A tyrosine on one helix of CcgAII, a protein from Enterobacterales, sat at the centre of this site, with a glutamine on a nearby helix and an acidic stretch to one side. The binder was a nanobody, and residues are numbered sequentially along each chain, without an antibody numbering scheme.

Target sequence: MCEYHDYEIINKYRNIFSELSKTEQSRCGCVYEMYQRNLSTAIDGYLSELTQEDKRKVIQLARAEFDYISPEEITEAIRQNQEDGYCSHGLDPNCCPLGCGDI

Starting nanobody: QVQLVETGGGLVQAGGSLRLSCAASGRTSDLILIAWFRQAPGTEREFVALIVGRSFIQYADSVKGRFVISRDNDKNMAYLQMNSLKSEDTAIYYCGAGRVVYGPISEVEESIDYWGQGTQVTVSS

Structure prediction before any mutation:
């Protein structure tokens, strides 16, 4: 029983996250850190609907195959980028597609 | 220090397939970007495909739908599956590795810290 449930859950969310990944790649251009953050945020929406046991397994999938980082990790990455002189998107402010260095 | 070694090149008929491998050794934990480039005689080296992390993948337009990049971080391997090969794909193929990609795909070569020696792919008619 648990093995069939695990296969079904993992396959379901692999398919969902694969489609999310395609969508976020098309939206983010070539900026990997925007892709990673946006995809991880979208994945978080699906994690909230799961039991704790299923959530743990789906998080493992997301980390193993979809570059998932938690909200806490995103917050720390933004803080670290600011300390290192990058914009909040992990880029040189002059090259950020959101215009962080235009001013 | 990181060393990259490409394998899997060779002679293949047009329409055939080859799978290139890139083996990484050394301090590989920081190498989030893996990319394939190629260079034919008399041309500049050109981008083929990249993977950042596990799921961010981009292809040159000339290979979209025919080539598939992948990686296996447990084995420190990256792969380029090349299908429906054409004579225009004849080139030396290079594996490159680097850290976080900053900026557009046209600048990905500048993010490459380590290069392999290259492997020859020859597509005959």
């Amino acid at each position: 029983m648990c093995e069939y449930h695990d296969y079904e859950i993992i396959n379901k969310y692999r398919n969902i996250f694969s489609e999310l990944s395609k969508t976020e790649q098309s939206r983010c251009g070539c900026v990997y850190e925007m892709y990673q953050r946006n995809l991880s945020t979208a994945i978080d929406g699906y994690l909230s609907e799961l039991t704790q046991e299923d959530k743990r397994k789906v998080i493992q999938l997301a980390r193993a195959e979809f570059d998932y980082i938690s909200p806490e990790e995103i917050t720390e990455a933004i803080r670290q980028n600011q300390e290192d002189g990058y914009c909040s998107h992990g880029l040189d402010p002059n090259c950020c597609p959101l215009g962080c260095g235009d001013i | 220090q990181v060393q990259l070694v490409e394998t899997g090149g060779g002679l293949v008929q047009a329409g055939g397939s080859l799978r290139l491998s890139c083996a990484a050794s050394g301090r590989t934990s920081d190498l989030i970007l893996i990319a394939w480039f190629r260079q034919a005689p008399g041309t500049e080296r050109e981008f083929v495909a990249l993977i950042v992390g596990r799921s961010f993948i981009q292809y040159a337009d000339s290979v979209k739908g025919r080539f598939v990049i992948s990686r296996d971080n447990d084995k420190n391997m990256a792969y380029l599956q090349m299908n429906s090969l054409k004579s225009e794909d004849t080139a030396i193929y290079y594996c490159g590795a680097g850290r976080v990609v900053y900026g557009p795909i046209s600048e990905v070569e500048e993010s490459i810290d380590y290069w392999g020696q290259g492997t020859q792919v020859t597509v005959s008619s």

All the structures and binding outcomes here were computational predictions, and none was measured.

That tyrosine was the target's Y32, and the nanobody's I32, V52 and F56 all packed against it. CDR2 supplied the hydrogen bonds, from R54, S55 and I57 to the target's Q25, Y35 and D67, while Y102 in CDR3 rested on target L91. Each mutant was made from the best design so far, the baseline, and compared with it. Every swap named is in the nanobody.

The first mutant, S55R with Y102M, left predicted affinity about the same, so the baseline stayed. Serine had hydrogen bonded to target Y35 and D67. Arginine gave those up, kept the backbone bond to Q25, and reached target E65 with a salt bridge and a hydrogen bond to its backbone. Meanwhile, M102 lost the tyrosine's contact with target L91. Gains and losses may have cancelled.

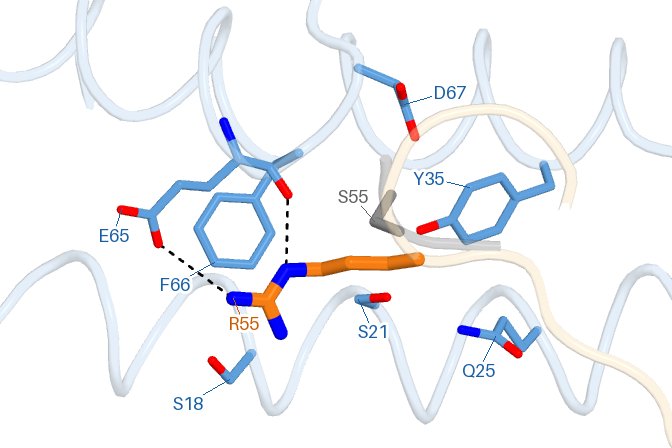
S55R near target Q25, Y35, E65 and D67, with the old side chain gray, the new one orange and target residues blue. In every panel, a dashed line is a polar contact in that particular model; a bond that most other predictions lack is treated as absent in the text.

With G53H and Q58V, predicted binding was far weaker, and no reliable pose emerged. G53 had lain close to target Y32 and D67, where a histidine ring may not have fitted. But Q58, which had brushed target Q25 and G29, lost its polar group too, so the cause was uncertain.

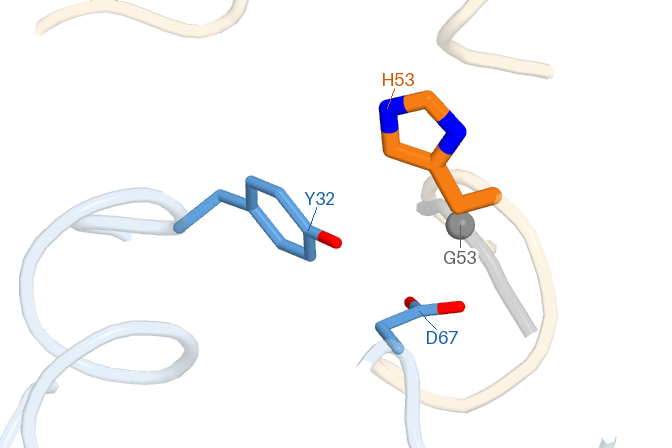
G53H beside target Y32 and D67.

Pairing S55V with I57L sharply decreased predicted affinity and left the docking uncertain. Valine has no hydroxyl to continue the serine's side-chain bonds to target Y35 and D67, a plausible cost. I57 had bonded to target Q25 through its backbone, which leucine could in principle also do.

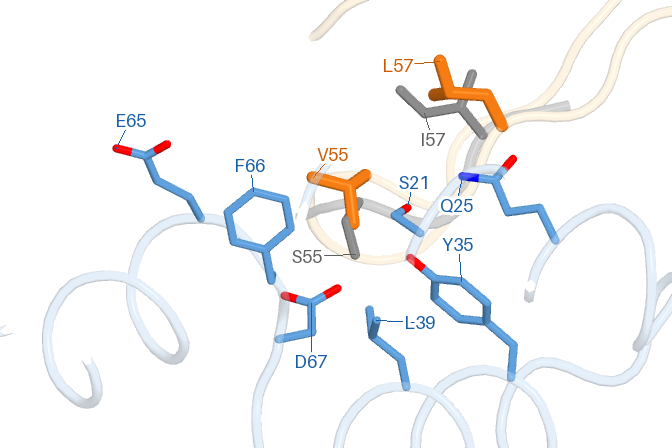
S55V and I57L with target Q25, Y35, F66 and D67.

V52Y plus S55I also gave much weaker predicted binding, without a trustworthy pose. A large ring replaced the compact valine against target Y32, and a hydrocarbon replaced the hydrogen-bonding serine. Either crowding or lost polar contacts could have been responsible.

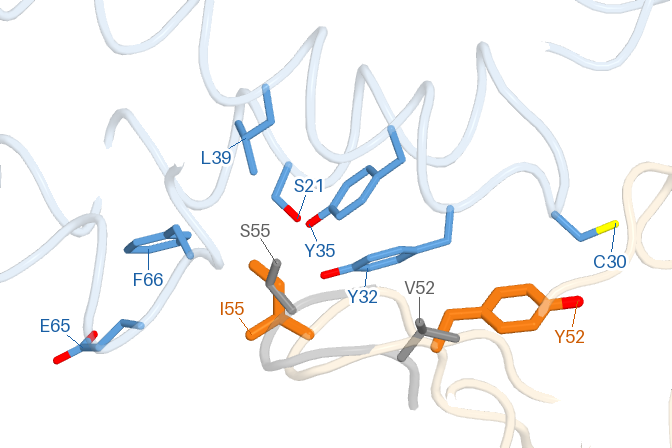
V52Y and S55I among target Y32, Y35 and F66.

Predicted affinity fell steeply for G53E with F56T, and the complex could not be modelled with confidence. F56 had packed against target Q25, Y32 and Y35, more surface than a threonine could likely cover. The glutamate also added bulk and negative charge at a position near the acidic target D67.

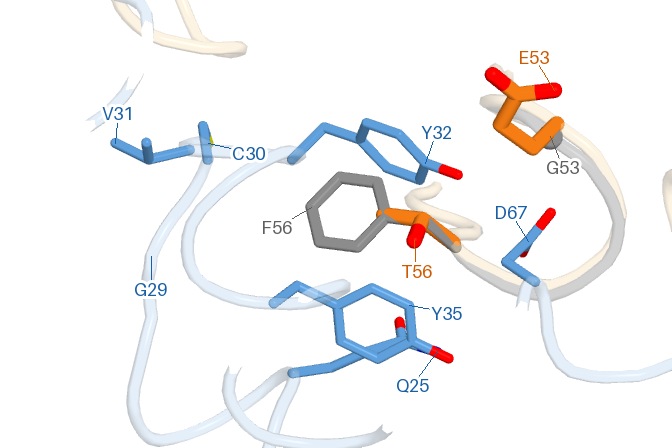
G53E and F56T, laid onto the earlier design's pose, near target Y32, Y35 and D67.

A mutant combining I32V, F56L, I57Y and V100S had weaker predicted binding. V32 still packed on target Y32, but L56 lost that ring, keeping Q25 and Y35. Y57 no longer made the backbone bond to target Q25, and S100 only grazed target E33. The losses at 56 and 57 looked the likeliest causes, though neither was isolated.

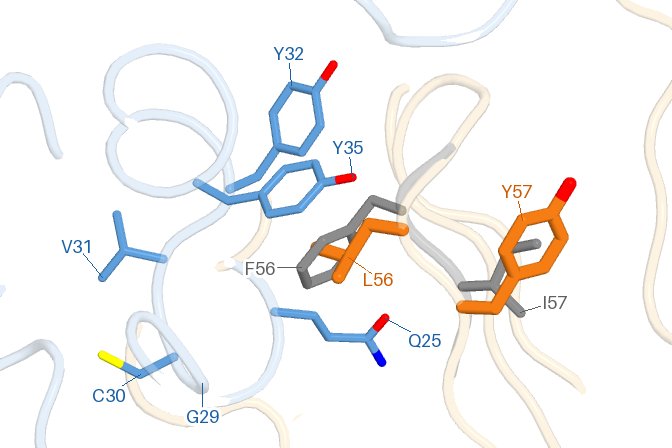
F56L and I57Y near target Q25, Y32 and Y35.

G103R on its own increased predicted affinity and became the baseline. The glycine had just brushed target C30, whereas arginine also reached L91 and C95. Its length and positive charge may have suited this acidic target, but such faint contacts did not really explain the gain.

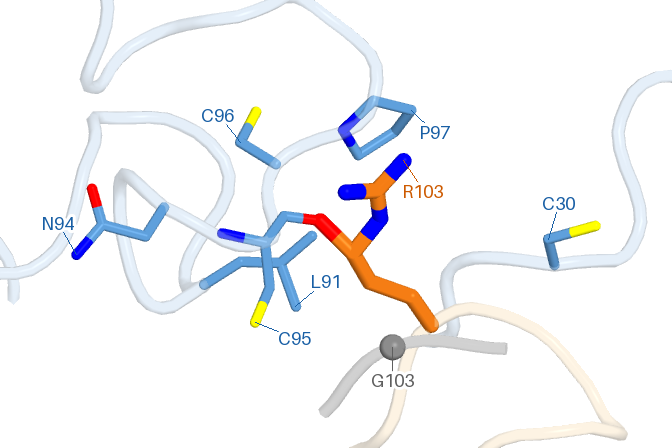
G103R near target C30, L91 and C95.

Next came S55R, I57T, Q58R and P104G, which together strengthened predicted binding and were all carried forward. R55 again traded the bonds to target Y35 and D67 for the E65 salt bridge, and T57 preserved the backbone bond to target Q25. Where Q58 had hardly touched the target, R58 hydrogen bonded to the backbone of Q25 and G29, a job well suited to a long side chain tipped with donors. The nanobody's R54 gained packing on target D67, while position 104 made no steady contact before or after. R58 was an appealing explanation, but the credit belonged to the set.

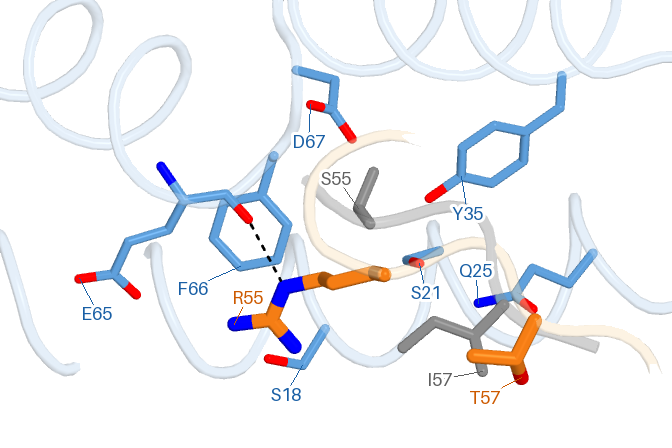
S55R and I57T with target Q25, E65, F66 and D67.

F56L with Y102F produced a large decrease in predicted affinity. Leucine still reached target Y32 and Y35, and exchanged C30 for Q25 and C28. F102 lost the tyrosine's packing on target C30, and the nanobody's V101 came off target Y32, although R54 gained contact with target A64. Leucine may have been a poor substitute for a flat ring between tyrosines, but the CDR3 losses could also have mattered.

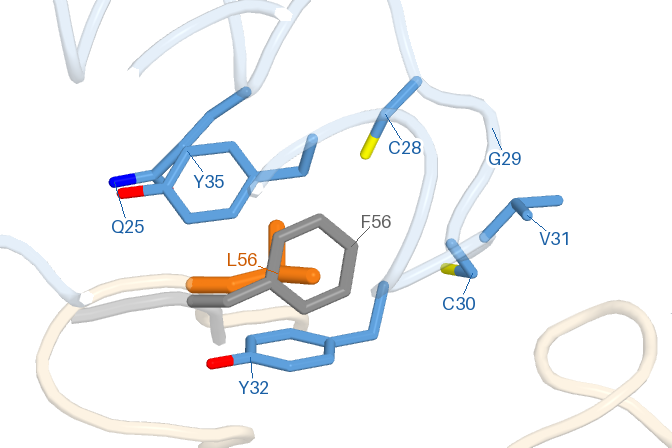
F56L against target C30, Y32 and Y35.

I32V alone made no appreciable difference to predicted binding and was not kept. The shorter side chain lost steady contact with target Y32, suggesting that this piece of the packing contributed little.

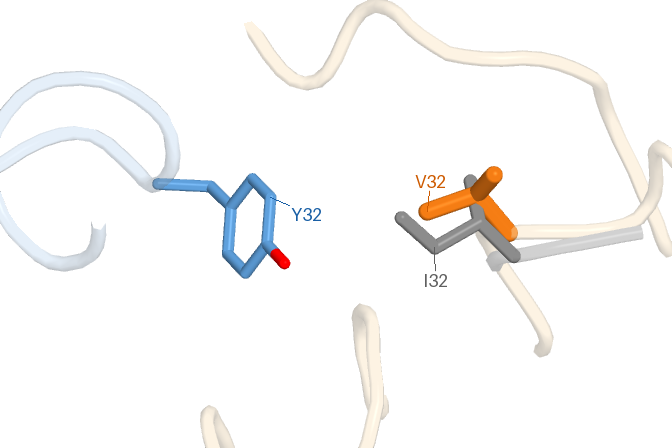
The nanobody's I32V beside target Y32.

Predicted binding became far weaker with R55W and R58D. Tryptophan packed on target S21 and F66 and kept the backbone bond to Q25, but lost the bonds to E65. Aspartate, short and unable to donate hydrogen bonds when charged, lost those to the target's Q25 and G29 backbone. Elsewhere, R54 lost its bonds to target A64 and D67, and I32 left target Y32. Replacing two positive charges and adding a negative one probably suited this acidic surface poorly.

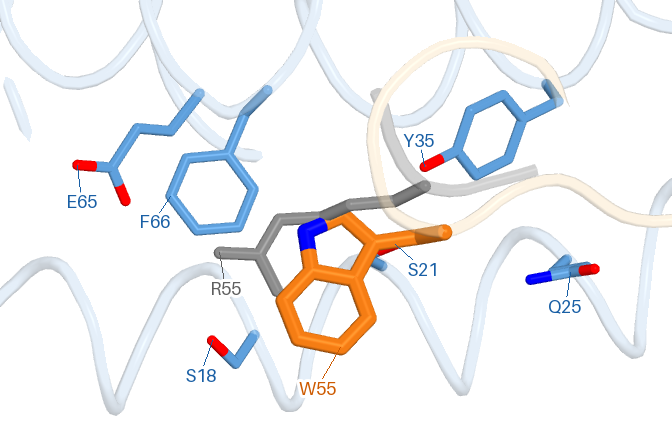
R55W among target S21, Q25, E65 and F66.

The combination of V52N, G53L, R55K and T57D greatly decreased predicted affinity, with no dependable pose. It put a polar group where valine had packed on target Y32, bulk at the glycine, and an acid at the position bonded to target Q25. Lysine retained the charge that had paired with target E65, but could not be judged in such company.

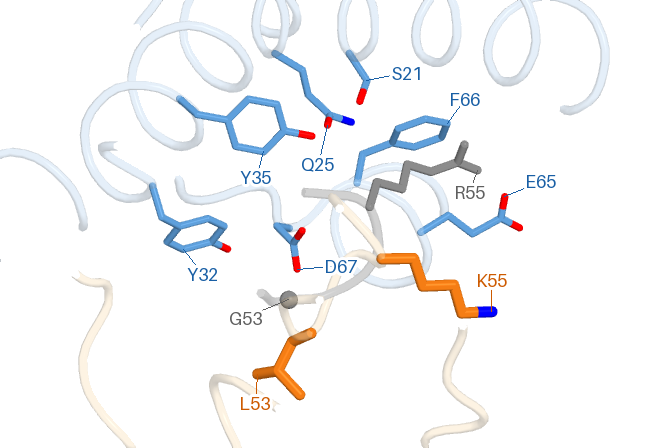
G53L and R55K, laid onto the earlier design's pose, near target Y32, E65 and D67.

R55Y, a single swap, made predicted binding much weaker. Tyrosine kept the backbone bond to target Q25 and the packing on F66, but lost the salt bridge and hydrogen bond to E65. As in the tryptophan mutant, R54 lost its bonds to target A64 and D67, and I32 slipped off target Y32. New packing of the nanobody's Y102 on that ring did not compensate. Both serine and arginine had bonded to the acidic stretch, so position 55 apparently needed such a link, and a bulky ring may also have displaced its neighbours.

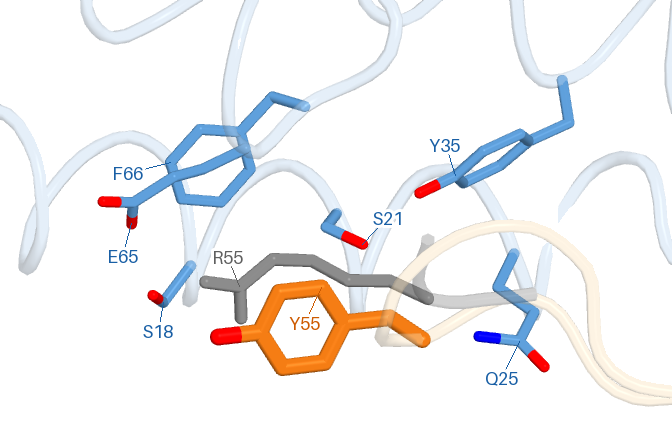
R55Y near target Q25, E65 and F66.

Predicted affinity held roughly level with I105P, and the baseline was unchanged. Proline packed on target C30 where isoleucine had made no steady contact, but the extra contact brought no evident benefit.

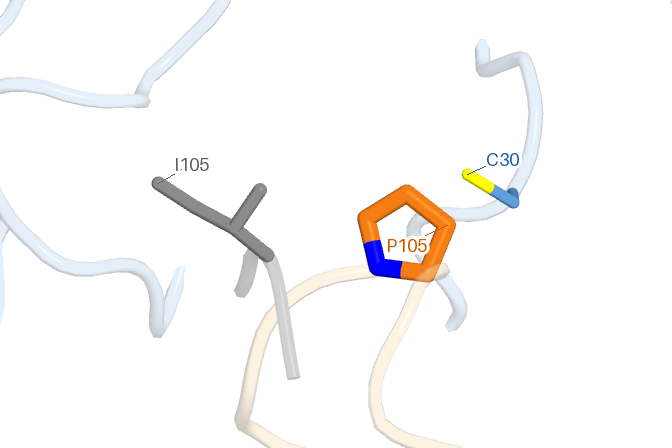
I105P near target C30, with the old binder laid onto the new pose.

For R58N with I105L, predicted affinity decreased. Asparagine only skimmed target G29 and C30, losing arginine's hydrogen bonds to the target backbone. T57 gained a bond to target Q25, while V101 lost its packing on target Y32. Since neither residue at 105 made steady contact, the shorter reach at 58 was the more likely cause.

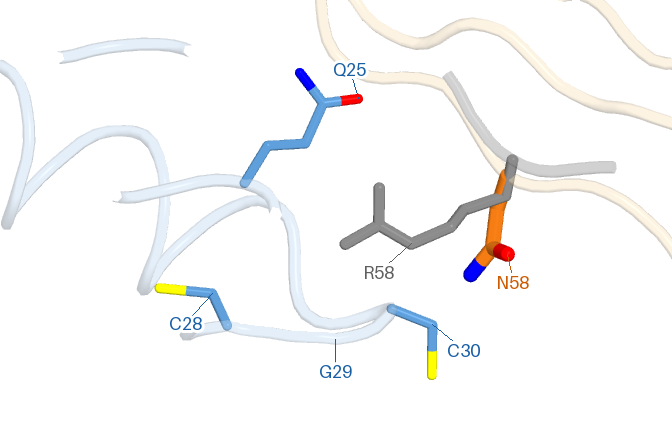
R58N beside target Q25, G29 and C30.

V101A and Y102P gave stronger predicted binding, and both entered the baseline. Alanine still packed on target Y32, proline gave up the tyrosine's contact with target C30, and the nanobody's R103 gained packing on target G90. Proline restricts the backbone, so the pair may have shaped CDR3 to present R103 better. The contacts alone did not settle it.

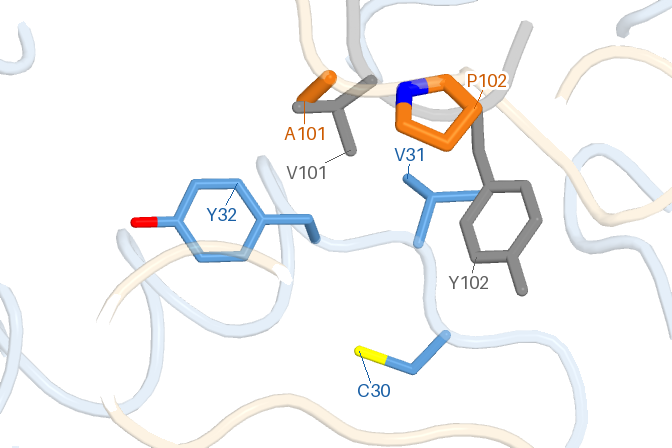
V101A and Y102P near target C30, V31 and Y32.

With G53L, R54K, R55L and R103W, predicted affinity dropped a long way and no pose was convincing. In the baseline, R103 had formed a salt bridge with target E33, hydrogen bonded to the G90 backbone, and packed on Y86, G90 and L91. Tryptophan could not supply that charge, nor could L55 pair with target E65. With the glycine also enlarged and R54 replaced beside target A64 and D67, no single swap could be blamed.

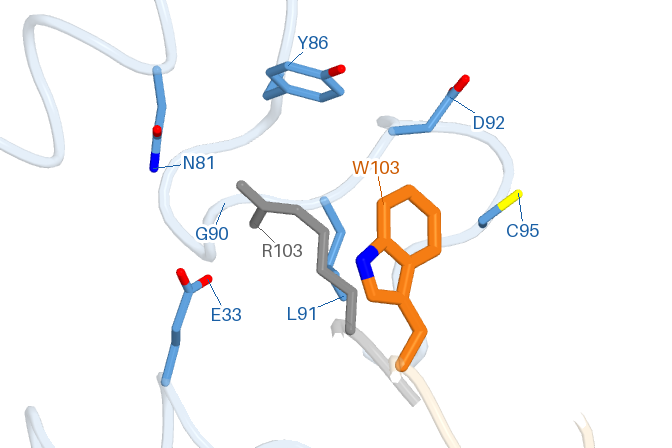
R103W among target E33, Y86, G90 and L91.

I105V left predicted binding essentially unchanged and was not adopted. The isoleucine had by then come to pack on the target's I103, and valine lost that contact at no apparent cost.

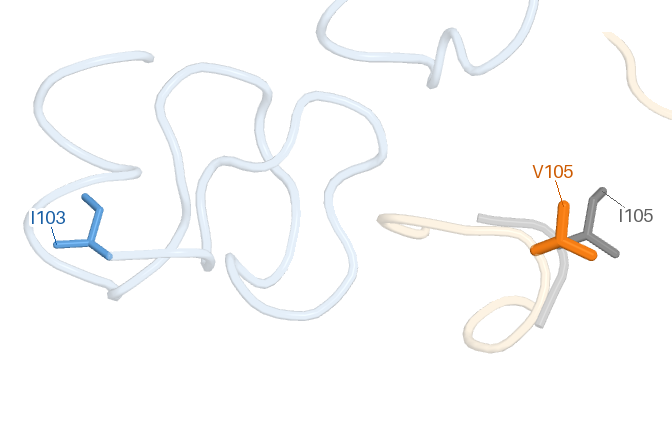
I105V beside target I103.

The best design was therefore the baseline carrying S55R, I57T, Q58R, V101A, Y102P, G103R and P104G. It had a confidently modelled interface and far stronger predicted binding than the starting nanobody.

Final sequence: QVQLVETGGGLVQAGGSLRLSCAASGRTSDLILIAWFRQAPGTEREFVALIVGRRFTRYADSVKGRFVISRDNDKNMAYLQMNSLKSEDTAIYYCGAGRVAPRGISEVEESIDYWGQGTQVTVSS

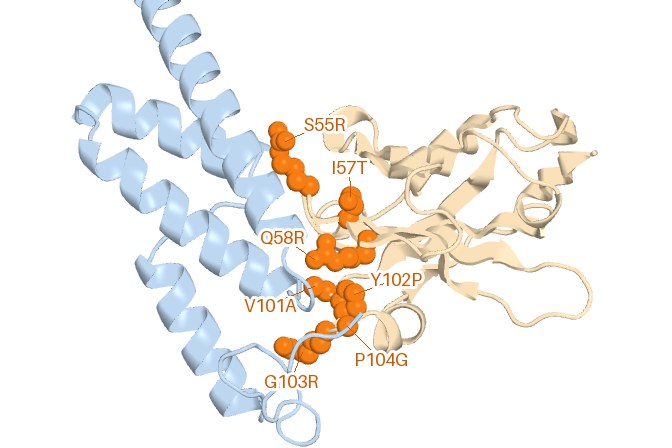
The final complex, with the target pale blue, the nanobody pale orange and side chains that differ from the start as orange spheres.

For this target, the predictions favored a hydrophobic core surrounded by arginines. The nanobody's F56, V52 and A101 covered target Y32, with F56 also against Y35. R54 and R55 engaged the target's A64 to D67 stretch, the backbones of 55 and 57 held target Q25, and R58 reached the target backbone at Q25 and C30. In CDR3, R103 paired with target E33 and lay against Y86, G90 and L91, with proline just before it. Positions 32 and 105 tolerated modest hydrophobic swaps.

The predictions argued most directly against an aromatic ring at 55. They also disfavored aliphatic residues there, anything larger than glycine at 53, smaller side chains at 56, and short or acidic ones at 58, although those lessons all came from mutants with several swaps.